Design review of an antibody Fv against a carrier domain-containing protein from Eubacteriales

Target sequence: MRPGTPDPGISALSAKKEAYLMQLSDDVILNLIASVCGTPRALEDGVDLIESGLMDSLARITLFEGLEDLGVELSPTQLSPDALRSARSILAAVREAL

Starting Fv, numbered sequentially along each chain: VH: EVKLLESGPGLVQPSQTLSLTCTVSGFSLSYFGVSWVRQPPGKGLEWIAAIALFGKETYNSALKSRLSINRDTSKSQVFLKMNSLQTEDTAIYFCTRTEFYIAFNYWGPGTMVTVSS VL: DIQMTQSPPSLSASLGDKVTITCQASQDIGKFLAWYQQKPGKAPRQLIRYASELALGTPSRFSGSGSGRDFSFSISNVASEDIASYYCLQHVDGYTFGAGTKLEIK

Backbone model:
């Protein structure tokens, strides 16, 4: 038996939050990425968001603030710098953090 | 369920200011943008304005001088104002949820605005 | 500003036909092009996103292709419920609809 089993009311709230976060569509996250970069071209395959200048210092701050607003718990220290190079790698990191 | 609903005056006179409201439900304006698109009778679709995440406003360049788009996130409402109305502004006005990747994926039913003396 | 040239302005088809509609952008828009269907008196409905992806609920007889400046939209096995106007939309820099194509069944 797992130690620390929460009471049923707390488990139901946690399950509801997890179901909400799992229902965050890829489209929501992609829309955030394009919005912080200022262009849907940030979402194209093969674009390096760092080398192109689309993911500058302000965009990074805004990205993590936006993720926090969506309820995604992902801090800048939890990502390798390479994770910010593409929309695909950012999306993967967000999904792993859920 | 995602829904958008336009409301407006129906009939207005030339030179007056049009005020339209888009009331949304099933999503938050904090996470999604909204655009206004119009369609004159028997004619095609024309995008006129958008308000995106972080409140960024964009306008159709041909109409920009007469347009203002705003939102109240707490009331789930987006507002469009168009000054100096002319008869060619007669159209059905739609609001639509707007995303950079998807463009316009959910639409209201539209509201008819007739500009006539 | 980006212009979208849509052809043809109207089409007449028999049931079961394959029809094709084209859009050309005045500059490279990547794949940021969507296709919309609008039936008389109704709001538009998105059928295709990102040039070729079917939107949720779009029947597989609809298809889109292209990138850059030249785009195509096709309906295989045209049915009576396909009577509508069809519009392309670029959304890479602002938003620009094509002029539309009215499809009729003869």

All structures and binding outcomes here were computed, and none was checked by experiment.

Mutant 1. Under VH I102Y and VL V92D together, the predicted affinity moved upward from that of the starting design. In CDR-L3, V92 had simply rested against target R41, whereas D92 formed a salt bridge with it. In CDR-H3, I102 had packed on target D27, which the tyrosine only grazed. Elsewhere, VH Y31 gained a hydrogen bond to target Y20, VH F32 reached target N31 and VH F100 reached target T39, while VH F54 lost target S35. Pairing an acid with the arginine was the likeliest source of the gain, although this mutant could not separate the swaps. Both were carried forward as the running best.

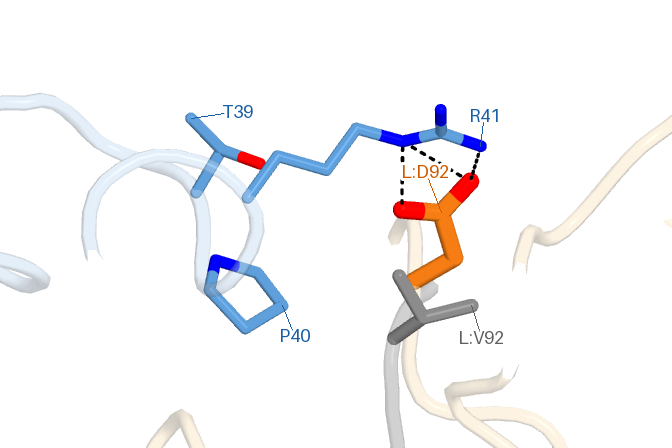
VL V92D beside target T39, P40 and R41, with the old side chain in gray, the new one in orange and the target's residues in blue. In every panel, a dashed line is a polar contact in that particular model; a bond that most other predictions lack is treated as absent in the text.

Mutant 2. VH F100E appeared to have no real effect on predicted binding. This CDR-H3 phenylalanine had lain across target A34, S35, G38, T39 and P40, where a helix runs into a loop, and its backbone had hydrogen-bonded to target N31. Glutamate gave up G38 and T39 but kept the rest. A backbone bond needs no particular side chain, which may explain why so different a residue was tolerated. The running best was unchanged.

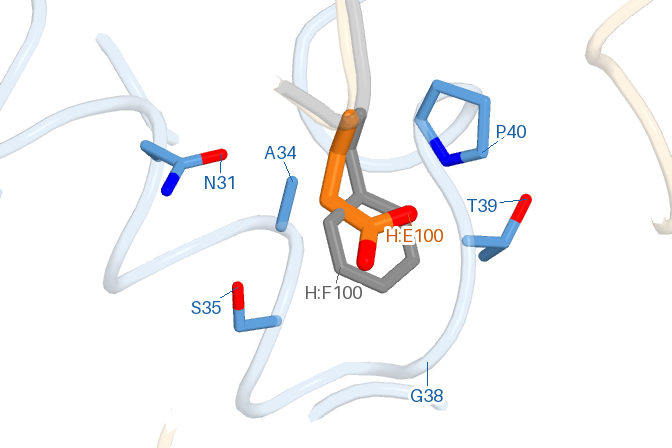
VH F100E with target N31, A34, S35, G38, T39 and P40.

Mutant 3. If tested, VH F100L was expected to come out about level with the running best. Like glutamate, leucine kept the backbone bond to target N31 and the packing on A34, S35 and P40, and fell short of G38 and T39. Neighboring VH Y101 picked up target P40. With a charged and an aliphatic replacement faring alike, the extra reach of the ring seemed to be worth little. The swap was not kept.

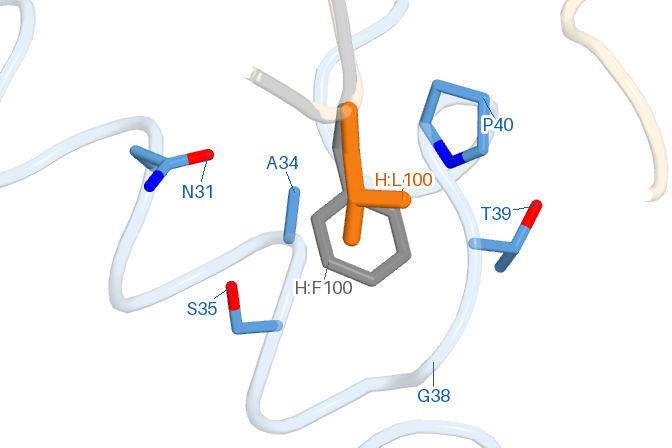
VH F100L with target N31, A34, S35, G38, T39 and P40.

Mutant 4. When the binder carried VH F54D, its predicted affinity fell steeply. From CDR-H2, F54 had packed against target L32, V36 and T62, a largely nonpolar patch formed by helical residues. Aspartate lost that packing and only brushed target S35, and VH F100 also slipped off target T39. A short, charged side chain probably could neither cover the patch nor recover the cost of shedding water beside it. F54 stayed.

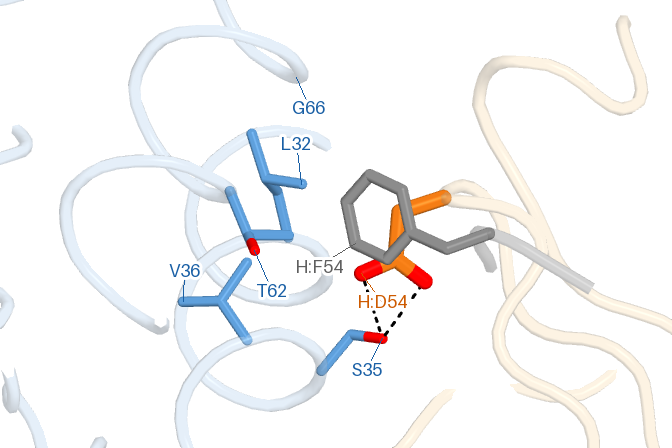
VH F54D with target L32, S35, V36, T62 and G66.

Mutant 5. Under VL F32I, the modelled affinity moved sharply downward. The CDR-L1 phenylalanine had spanned target P40, R41 and E44, while isoleucine reached only P40 and R41. VL Y50 lost its hydrogen bond to target E44, and the effects extended to VH, where F32 left target N31 and L53 left target L32. Hydrophobicity alone was evidently not enough. A flat ring may suit this spot because it can lie along both a proline and the long side chains of arginine and glutamate. The swap was dropped.

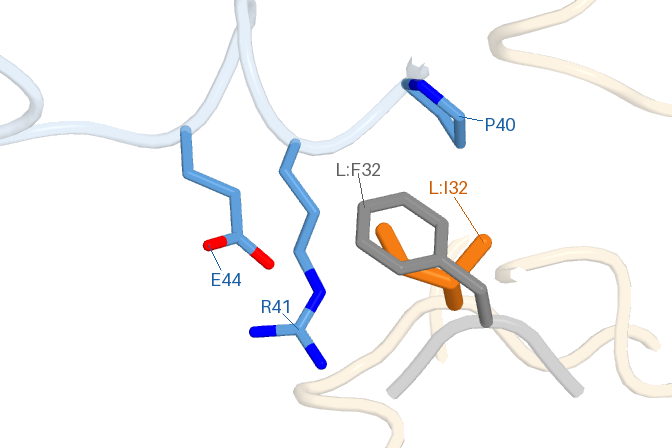
VL F32I with target P40, R41 and E44.

Mutant 6. VH Y102G appeared to leave predicted binding about where it was. The tyrosine had made only marginal contact with target D27, and glycine made no lasting contact at all. VH L53 gained target N31 and VL D92 added packing on target R41, while VH F32 lost N31 and VL Y50 lost its bond to target E44. That the whole side chain was dispensable suggested that VL V92D had supplied the gain in mutant 1. The running best kept Y102.

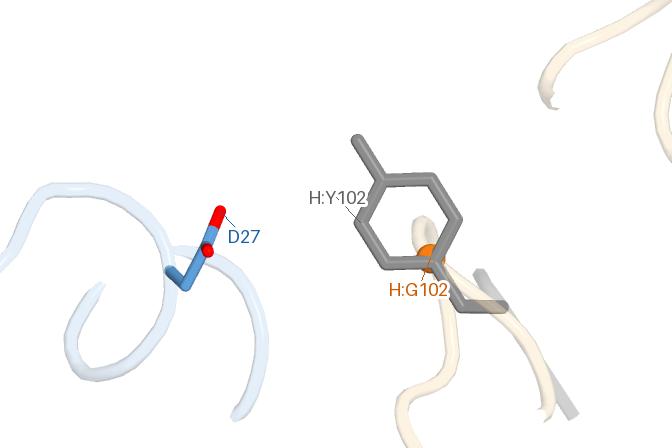
VH Y102G beside target D27.

Mutant 7. A binder with VH Y101D and VL D28K was predicted to come out behind the running best. In CDR-H3, D101 preserved the tyrosine's packing on target L43 but placed a negative charge near target D27. In CDR-L1, K28 preserved the backbone hydrogen bond to target R41 but put a positive residue beside that arginine. The contacts of VH F32 with target N31 and VL Y50 with target E44 also went. Either swap could have introduced repulsion, so the loss could not be assigned to one of them, and neither was kept.

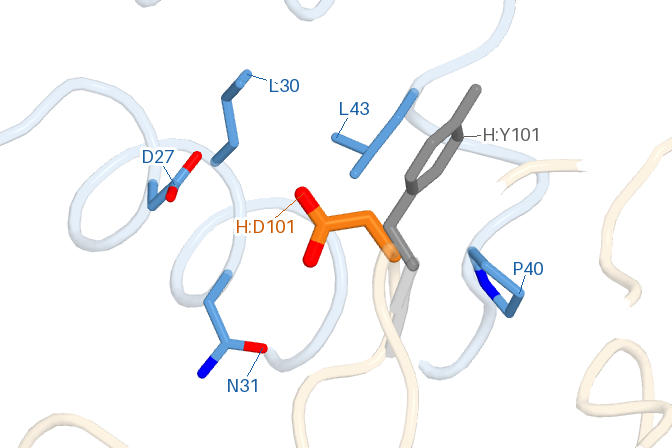
VH Y101D with target D27, L30, N31, P40 and L43.

Mutant 8. With VH Y31N and VL F32L in the binder, its computed affinity fell a long way. In CDR-H1, Y31 had hydrogen-bonded to target Y20 and packed on V28 and L70. The much shorter asparagine retained only the backbone bond to target N31. VL L32 behaved like the earlier isoleucine, holding target P40 and R41 but missing E44, and the VL Y50 bond to E44 was again absent. Since losing the VL ring had been costly by itself in mutant 5, the share due to Y31N was uncertain. Both swaps were discarded.

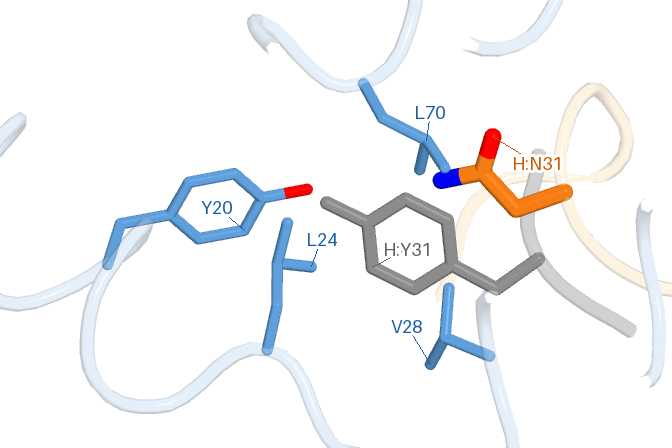
VH Y31N with target Y20, L24, V28 and L70.

Mutant 9. Under VH L53W and VL G30K, the predicted affinity moved far downward. No reliable bound arrangement emerged, so there were no new contacts to interpret. Beforehand, L53 in CDR-H2 had packed on target L32 and S35, and G30 in CDR-L1 had just skimmed target R41. Tryptophan may have been too bulky against the helix, or lysine may have crowded and repelled the arginine, but both explanations remained conjecture. The running best stood.

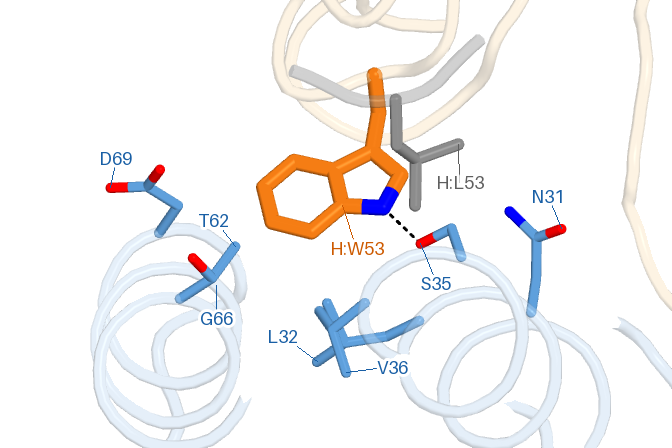
VH L53W with target N31, L32, S35, V36, T62, G66 and D69.

Mutant 10. VH Y31F with VH Y101G appeared to make little difference to predicted binding. Lacking the hydroxyl, F31 lost the bond to target Y20. It packed on target D69 and L70 instead of V28 and L70, and kept its backbone bond to target N31. G101 retained just a trace of the contact with target L43. VL R49, in the framework, gained a salt bridge to target D27, and VH F54 traded target L32 for S35, while VH F32 lost target N31 and VL Y50 lost target E44. Unless these changes offset one another, neither the hydroxyl at VH 31 nor the ring at VH 101 was essential. The pair was not adopted.

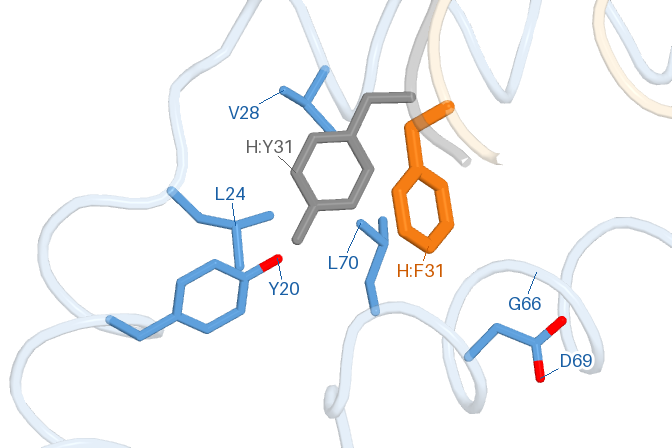
VH Y31F with target Y20, L24, V28, G66, D69 and L70.

Mutant 11. Combining VH Y31N with VL D92A was expected to put the binder behind the running best. This time the asparagine packed on target V28 and kept the backbone bond to target N31, but it still missed Y20 and L70. Alanine gave up the salt bridge to target R41 and only lightly touched T39, P40 and R41. VL D28 formed its own salt bridge to R41, perhaps compensating in part. VH F54 gained target S35, while VH F100 lost target T39 and VL Y50 lost target E44. The missing ring and the missing acid were both plausible causes, and neither swap went forward.

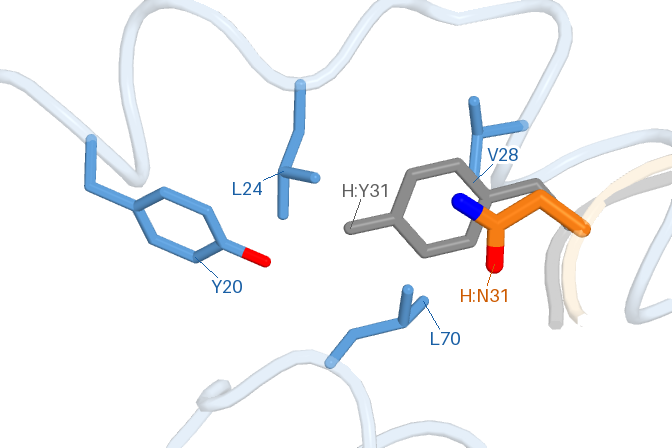
VH Y31N with target Y20, L24, V28 and L70.

Mutant 12. When the binder carried VH F32G and VL I29L, its predicted affinity fell. F32 in CDR-H1 had packed on target V28 and N31, and glycine offered nothing stable in its place. Adjacent VH Y31 lost its hydrogen bond to target Y20, although VH Y102 gained one to target D27. In CDR-L1, leucine skimmed target R41 just as isoleucine had. The contacts therefore pointed to the VH swap as the likelier cause. Neither was retained.

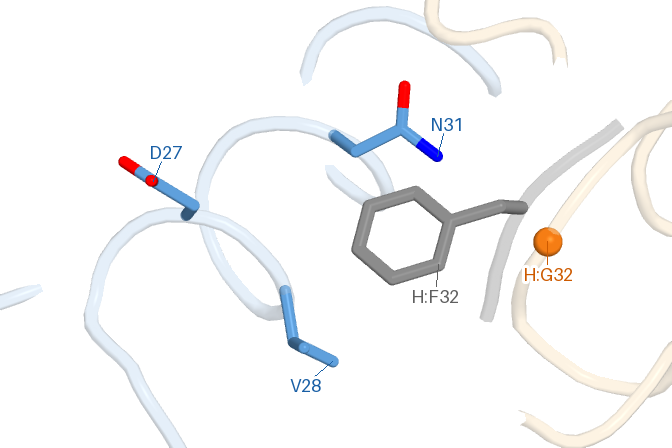
VH F32G with target D27, V28 and N31.

Mutant 13. Under VH F100L and VL D92M, the modelled affinity moved downward. L100 kept its backbone bond to target N31 and packed on A34 and S35, but lost G38, T39 and P40. M92 lay against target R41 without a charge to pair with it, and VL D28 lost its backbone bond to R41. Contacts also shifted around VH Y31, F32, L53 and F54. Because F100L alone had been neutral, D92M was the more probable cause, in keeping with a preference for an acid over nonpolar packing at VL 92. The running best was kept.

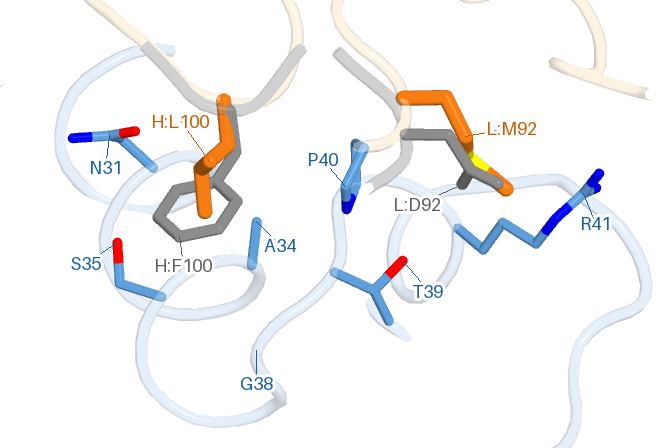
VH F100L and VL D92M with target N31, A34, S35, G38, T39, P40 and R41.

Mutant 14. VH F32G on its own appeared to impair predicted binding severely. The packing on target V28 and N31 vanished, and VH Y31 lost both its bond to target Y20 and its backbone bond to target N31. A new bond from VH Y102 to target D27 did not make up for this. The phenylalanine probably both covered the helix and held CDR-H1 in shape, which flexible glycine could not do. Mutant 12 had suffered less and had kept the backbone bond, but the contacts did not show how VL I29L might have helped. F32 stayed.

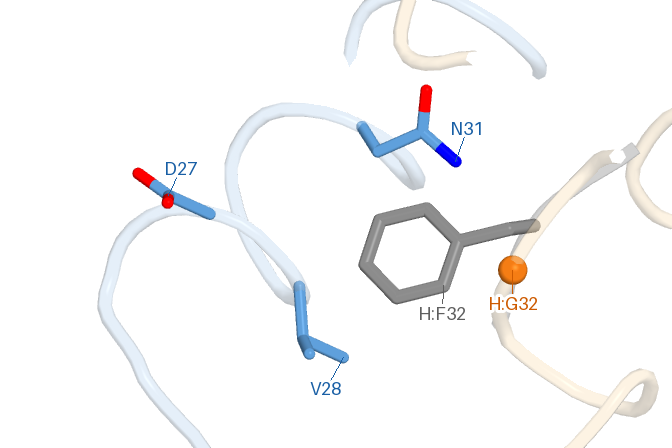
VH F32G with target D27, V28 and N31.

Mutant 15. If tested, VH Y101K was predicted to come out ahead of the running best. Lysine packed on target L43, as tyrosine had, and formed no salt bridge itself. VL D28 gained a salt bridge to target R41, while VL Y50 lost its bond to target E44. A positive charge may have suited a position where aspartate had sat close to target D27. That reading fitted the decline with aspartate and the level result with glycine, though both had come with a second swap. Y101K was carried forward.

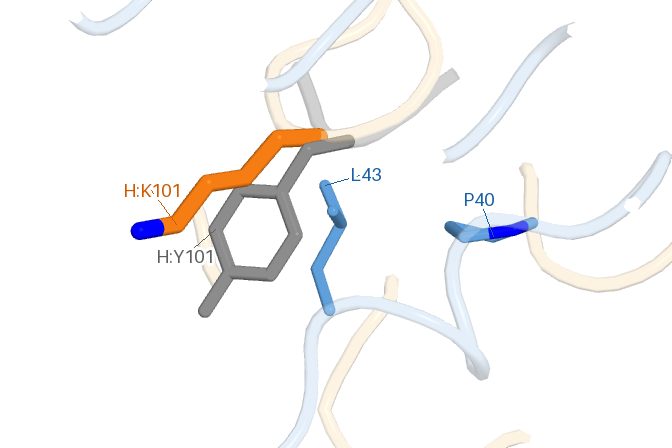
VH Y101K with target P40 and L43.

Mutant 15 was the best design overall. It differed from the start by VH Y101K, VH I102Y and VL V92D, and had a confidently modelled interface and better predicted binding.

Final Fv: VH: EVKLLESGPGLVQPSQTLSLTCTVSGFSLSYFGVSWVRQPPGKGLEWIAAIALFGKETYNSALKSRLSINRDTSKSQVFLKMNSLQTEDTAIYFCTRTEFKYAFNYWGPGTMVTVSS VL: DIQMTQSPPSLSASLGDKVTITCQASQDIGKFLAWYQQKPGKAPRQLIRYASELALGTPSRFSGSGSGRDFSFSISNVASEDIASYYCLQHDDGYTFGAGTKLEIK

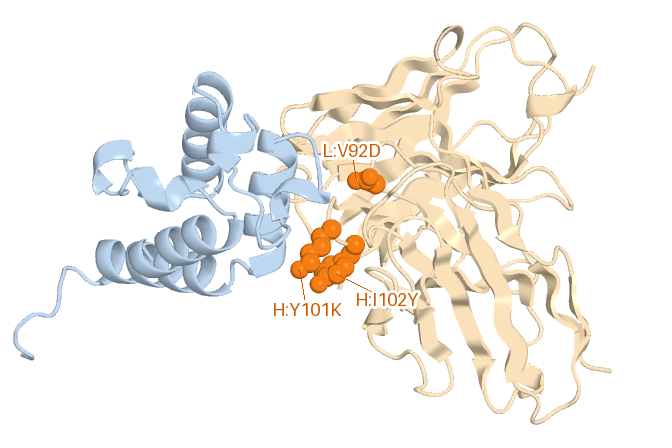
The whole final complex, with the target in pale blue, the binder in pale orange and the side chains that differ from the start as orange spheres.

The predictions favored an interface carried by aromatic side chains at VH F54 against target L32, V36 and T62, at VH F32 against target V28 and N31, and at VL F32 against target P40, R41 and E44. Replacing any one of them was very costly, even when the VL replacement was hydrophobic. A ring also seemed preferable at VH 31, near target L70, where phenylalanine was tolerated and both asparagine mutants fared worse.

On charge, the predictions favored acids around target R41, at VL 92 and probably VL 28, and lysine at VH 101. VH 100 accepted varied side chains with its backbone bond to target N31 intact, and VH 102 needed no side chain. The changes to avoid were chiefly the loss of the key rings and, on evidence from double swaps only, an uncharged residue at VL 92, lysine beside target R41, an acid at VH 101 and extra bulk at VH 53.